# Tuning a nanobody against an E. coli glutathione enzyme

The target is the glutathione-specific gamma-glutamylcyclotransferase of Escherichia coli, an enzyme that breaks down glutathione. The site is a largely helical surface near its C-terminus. Nothing here is measured: both the structures and the binding effects are computational predictions.

Target sequence: MITRDFLMNADCKTAFGAIEESLLWSAEQRAASLAATLACRPDEGPVWIFGYGSLMWNPALEFTESCTGTLVGWHRAFCLRLTAGRGTAHQPGRMLALKEGGRTTGVAYRLPEETLEQELTLLWKREMITGCYLPTWCQLDLDDGRTVNAIVFIMDPRHPEYESDTRAQVIAPLIAAASGPLGTNAQYLFSLEQELIKLGMQDDGLNDLLVSVKKLLAENFPDGVLRPGFA

Starting nanobody: QLQLQESGPGLVKPSETLSLTCTVSGGSVNSIDYVWSWIRQPPGKGLEWIGHILYGDSAYYNPSLKNRVTISVDTSKNQFSLKLSSVTAADTAVYYCARVSIATRLVDSRGQGTLVTVSS

Numbering runs sequentially along each chain, with no antibody scheme. The nanobody ends at 120, so every higher number belongs to the target.

Initially, the nanobody's I32, Y55 and I102 surround target F190, while V35, H52, I102 and R105 meet F221. Each step mutates the parent, meaning the best design so far.

## CDR2 and CDR3 around F221

Step 1 combines H52F in CDR2 with I102H in CDR3, and the prediction places the pair slightly below the parent. F52 keeps the histidine's contacts with A218 and F221. H102 stays against F190, reaches Q187 and L217, and hydrogen-bonds to T184, but leaves F221. Trading hydrophobic contact for polar contact may be the cost, though either mutation could be responsible.

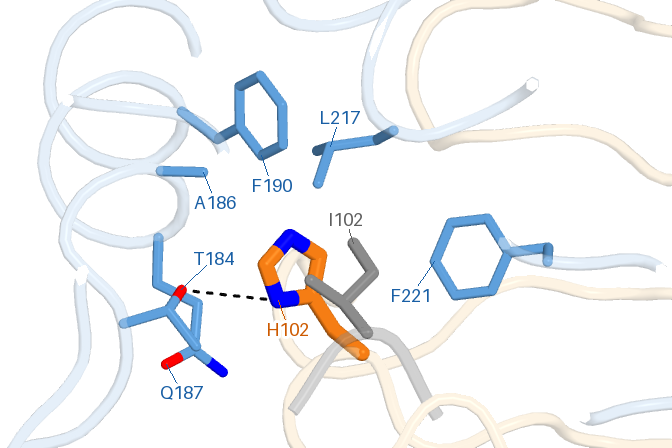
I102H near T184, F190 and F221, with the old side chain in gray, the new one in orange and target residues in blue. Only one of the repeated predictions is pictured each time, with dashes for its possible hydrogen bonds; only those that persist from model to model count as bonds in the text.

Step 2 tries L106S in CDR3, which is neutral as far as predicted binding goes, so the parent stays. Leucine rests against G224 and R227, whereas the small serine only grazes G224. Framework R110 gains hydrogen bonds to the backbone of F230 and A231. Either these compensate, or the leucine contributes little.

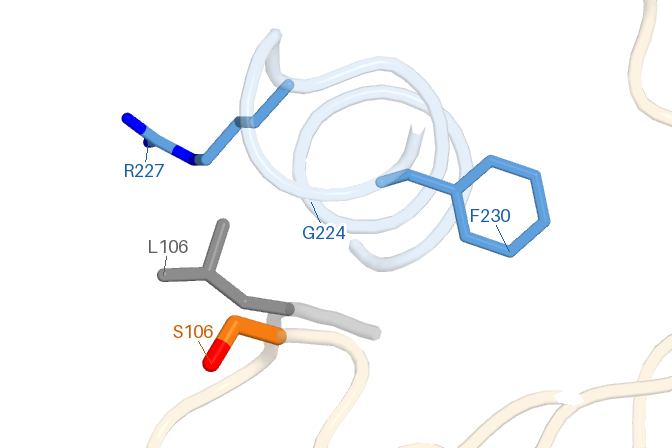
L106S beside target G224, R227 and F230.

## CDR1 and CDR2 along the helices

Step 3 pairs I32Y in CDR1 with H52F, and the computed effect on binding is severely detrimental. I32 had touched F190, S191 and Q194, and H52 had touched A218 and F221, but the mutant cannot be placed reliably. Since H52F appeared in the much milder step 1, the bulky tyrosine is the likelier culprit.

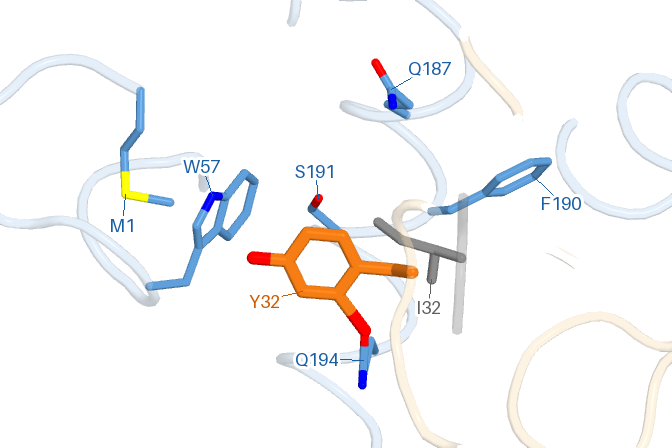
I32Y with target Q187, F190, S191 and Q194.

In step 4, Y60M in CDR2 makes predicted binding no different and is not kept. The flexible methionine holds the tyrosine's contact with A218 and adds E219. H52 gains a hydrogen bond to the target backbone while R105 loses its own. The aromatic ring appears dispensable here.

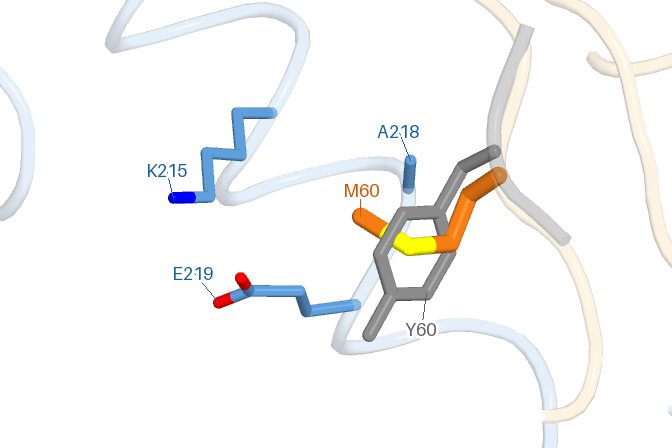
Y60M next to target K215, A218 and E219.

Step 5 brings I32V and, in CDR3, V100F: in sum, a neutral change in the model. The shorter V32 keeps F190 and exchanges S191 and Q194 for Q187. F100 settles against F221, which the valine only brushed, but V35 loses its own contact there. Packing seems merely redistributed, and the parent stands.

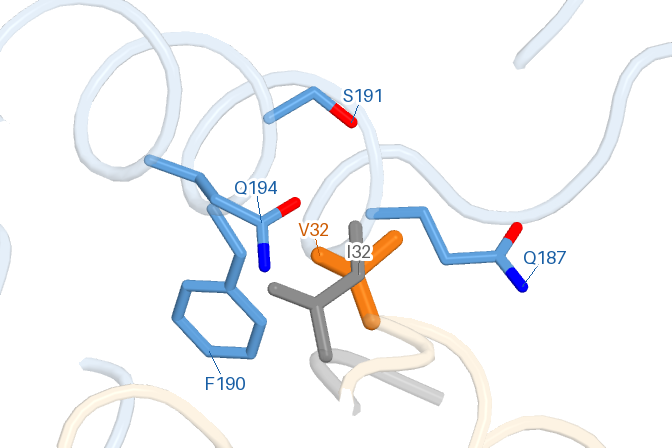
I32V among target Q187, F190, S191 and Q194.

## Nanobody positions 105 and 60

Step 6 is R105F in CDR3, which in silico should not alter affinity and is set aside. Arginine hydrogen-bonds to the backbone of A176 and lies along N220 and F221. Phenylalanine gives up that bond, keeps the other contacts and adds L217, plausibly an even trade.

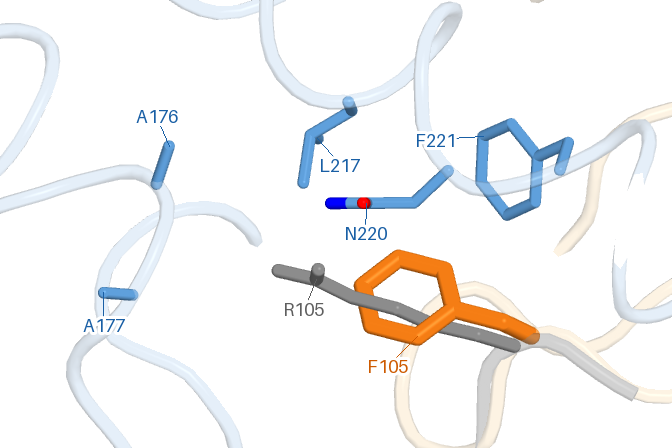
R105F near target A176, L217, N220 and F221.

Step 7 combines Y60L and R105Y, and the prediction puts them far below the parent. Y60 had rested on A218 and R105 had reached from A176 to F221. No trustworthy arrangement emerges for the mutant, so contacts cannot show which substitution does the damage.

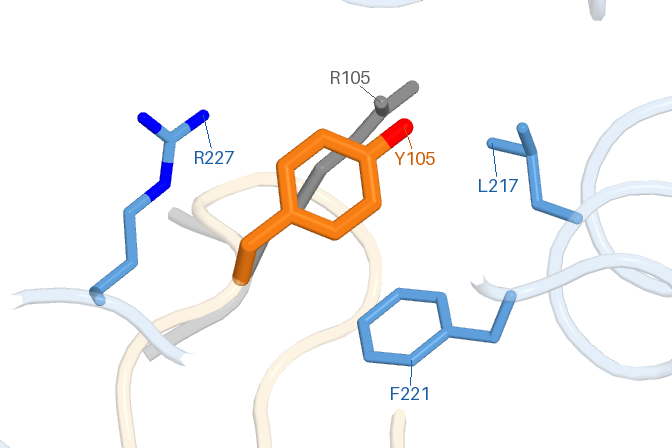
R105Y near target L217, F221 and R227, with the old binder laid onto the new pose.

Step 8 tests R105L alone, which is highly detrimental to predicted binding. Again the nanobody has no dependable placement. Leucine can neither donate arginine's hydrogen bond to A176 nor offer F221 an aromatic partner as phenylalanine does, though that explanation is tentative. Hydrophobicity alone apparently does not suffice.

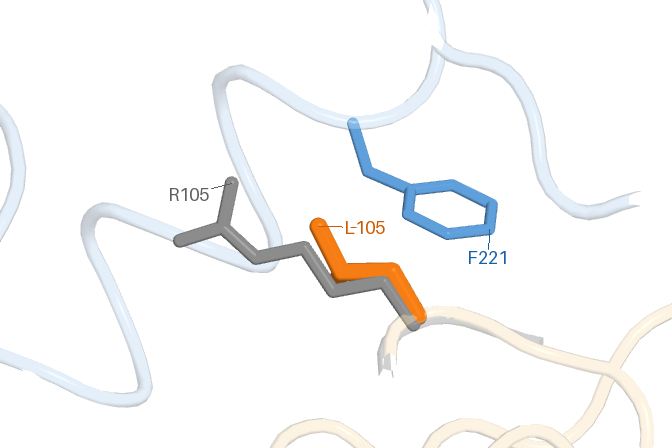
R105L beside target F221, with the old binder superimposed on the new pose.

Step 9 introduces Y60K, whose computed effect on binding is neutral. Contact moves from A218 to the acidic E219, a reasonable neighbor for lysine, and the whole nanobody shifts. I32 leaves F190 and S191 for V211 and K214, and D33 comes near the like-charged E193. Similar outcomes can hide different geometries. The parent is unchanged.

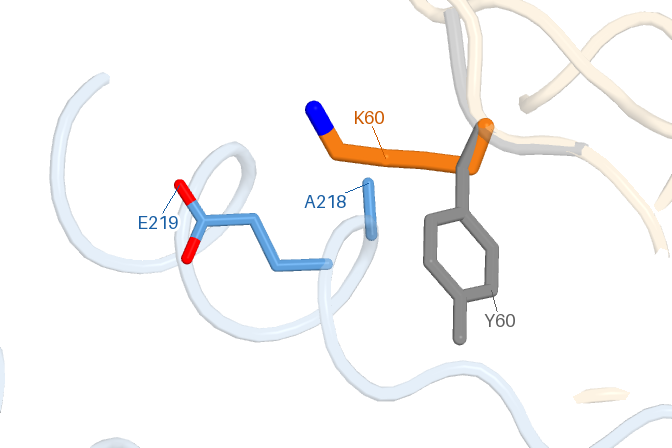
Y60K near target A218 and E219, with the old binder overlaid on the new pose.

## CDR1 at Q194 and the CDR3 flank

In step 10, I32V with V107I in CDR3 leaves expected binding about the same, and neither is kept. V32 retains F190 and Q194 but drops S191, while I107 covers V225 and F230 just as valine did. Both swaps preserve branched, hydrophobic side chains, which probably explains the tolerance.

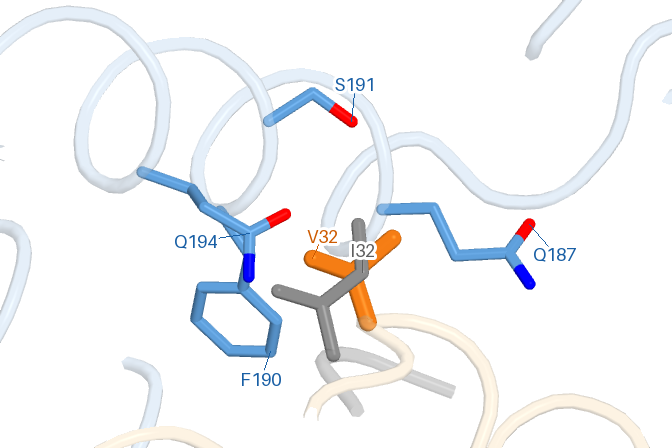
I32V facing target Q187, F190, S191 and Q194.

Step 11 joins N30S and I32V in CDR1, and the computed verdict is another neutral change, also left behind. V32 again keeps F190 and Q194. Position 30 hydrogen-bonds to Q194 through its backbone, so serine can make the same bond as asparagine.

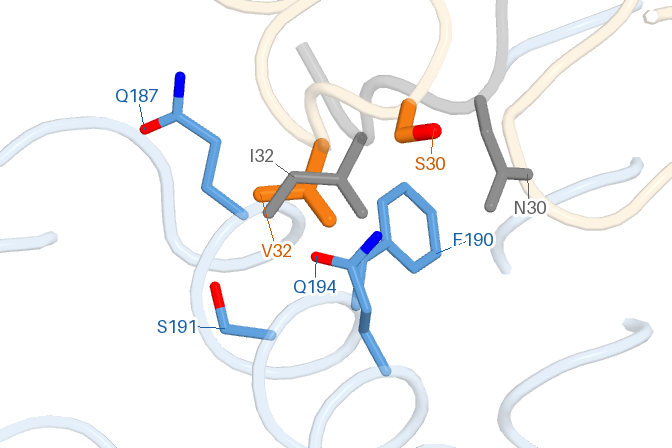
I32V and N30S with target Q187, F190, S191 and Q194.

Step 12 is R105K, which in silico should raise affinity slightly. Lysine keeps the positive charge and a long chain against F221, but loses N220 and the bond to A176. Elsewhere, Y60 gains a hydrogen bond to the backbone of K215. These contacts do not clearly explain the gain. R105K joins the parent.

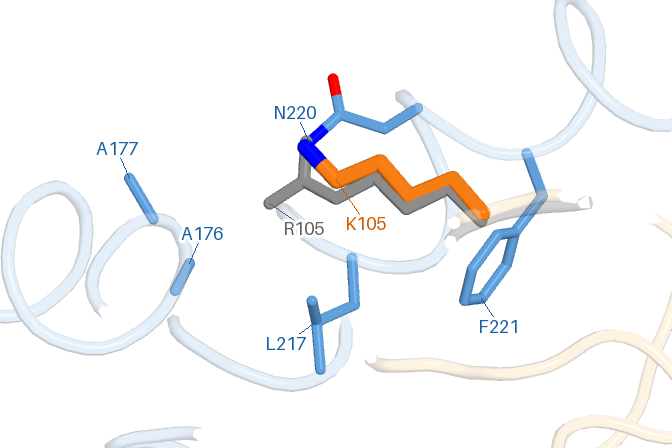
R105K near target A176, N220 and F221.

Step 13 pairs N30G with I32V, and the prediction suggests it probably falls below the new parent. G30 preserves the backbone bond to Q194. However, where I32 touches Q187, F190, S191 and Q194 in this parent, V32 reaches only F190, and Y55 stops packing against E193 and K214. Thinner coverage may account for a loss.

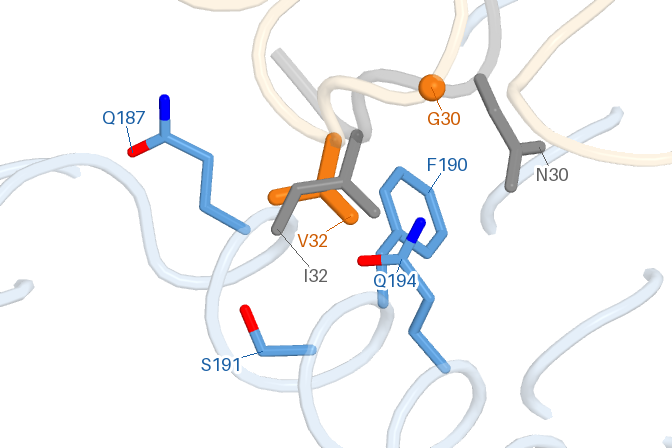
I32V and N30G beside target Q187, F190, S191 and Q194.

## CDR2 at K214 and the neighboring loops

In step 14, N30G with L54F in CDR2 makes predicted binding much stronger. G30 still bonds to Q194. L54 had touched F190 and K214, and the larger ring keeps both while extending to L217 and F221. Fuller coverage of this hydrophobic patch is the likely reason, especially as N30G brought no evident gain in step 13, but L54F is not tested alone. Both mutations carry forward.

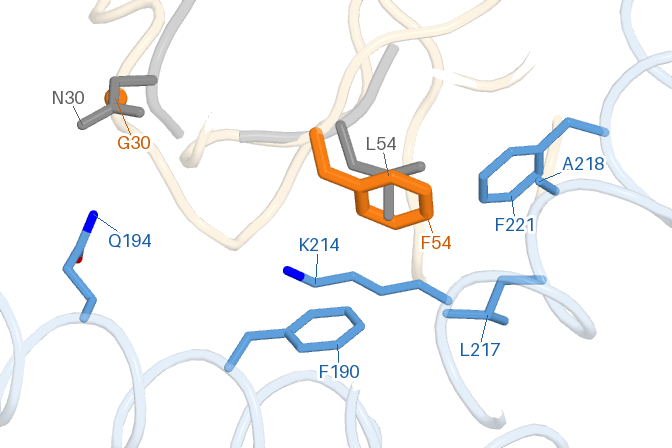
L54F and N30G with target F190, Q194, K214, L217 and F221.

Step 15 changes CDR3 with I102V and L106F, which add up to a large predicted setback. Position 102 moves from F190 to F221, and position 106 from G224 to R227. G30 also loses its bond to Q194, and F54 its contact with F221. The shorter valine or the bulkier phenylalanine may unsettle the wider fit, but their effects cannot be separated.

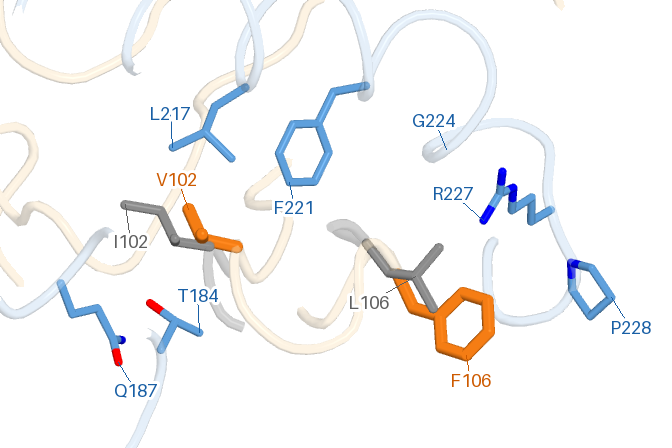
I102V and L106F near target F221, G224 and R227.

Step 16 combines G56D in CDR2 with L106E, which in silico should raise affinity. Glycine had no lasting contact, whereas D56 forms a salt bridge with K214, despite lying near the negative E193. E106 gives up the leucine's contact with G224 and finds no steady partner. K105 gains a bond to the backbone of A176, while F54 leaves F221. The salt bridge is a plausible source of the gain, though neither mutation is isolated. Both enter the parent.

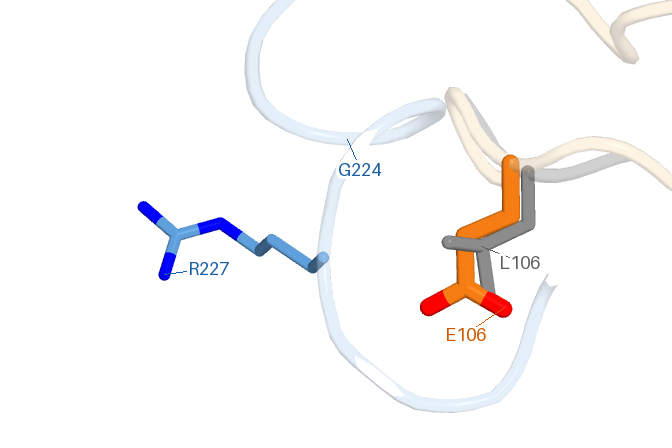
L106E beside target G224 and R227.

Step 17 tries I32Q with Y60V, and the prediction ranks the pair far below the parent. Q32 keeps F190 and Q194 and hydrogen-bonds to S191, but loses Q187. Y60 had spanned K214, K215 and A218, whereas valine reaches only A218. K105 also loses its bond to A176. A polar group beside F190, reduced packing at position 60, or both may outweigh the new bond.

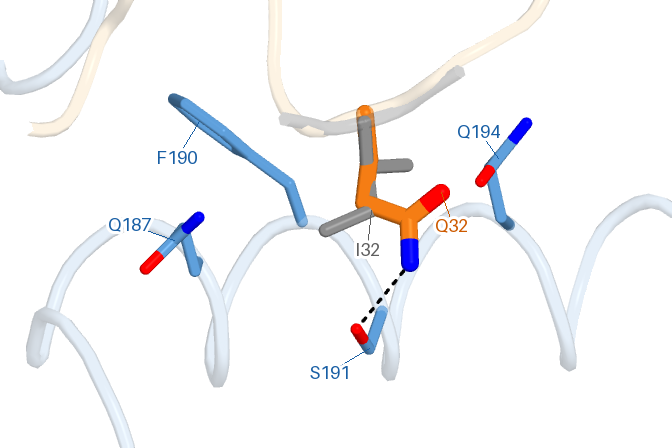
I32Q among target Q187, F190, S191 and Q194.

## The whole interface

The best design comes from step 16. It carries N30G, L54F, G56D, R105K and L106E, has a confidently modelled interface, and is predicted to bind far better than the starting nanobody.

Final sequence: QLQLQESGPGLVKPSETLSLTCTVSGGSVGSIDYVWSWIRQPPGKGLEWIGHIFYDDSAYYNPSLKNRVTISVDTSKNQFSLKLSSVTAADTAVYYCARVSIATKEVDSRGQGTLVTVSS

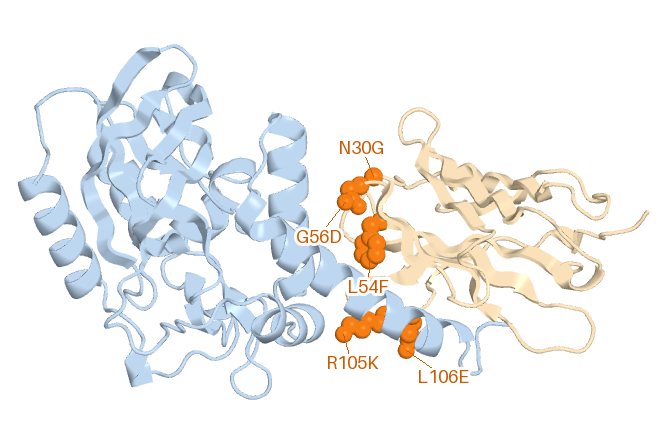
The final complex, with the target in pale blue, the nanobody in pale orange and side chains that differ from the start as orange spheres.

The predictions favor hydrophobic coverage of target F190, L217 and F221. That means phenylalanine at nanobody position 54 and isoleucines at 32 and 102, with V35, H52 and V100 against F221. Nonpolar I39 and V107 extend the coverage to V225 and F230.

Around this core, they favor matched polar partners: D33 for Q187, Y55 for E193, an aspartate at 56 for K214, and the backbone of position 30 for Q194. Lysine has a slight edge at 105, where arginine and phenylalanine also serve. Position 106 can be polar and needs no steady contact, while 60 accepts methionine or lysine in place of tyrosine in the starting design.

The clearest substitution to avoid is leucine at 105. Paired mutations also argue for caution with tyrosine or glutamine at 32, phenylalanine at 52, leucine or valine at 60, histidine or valine at 102, tyrosine at 105 and phenylalanine at 106, although none can be blamed alone.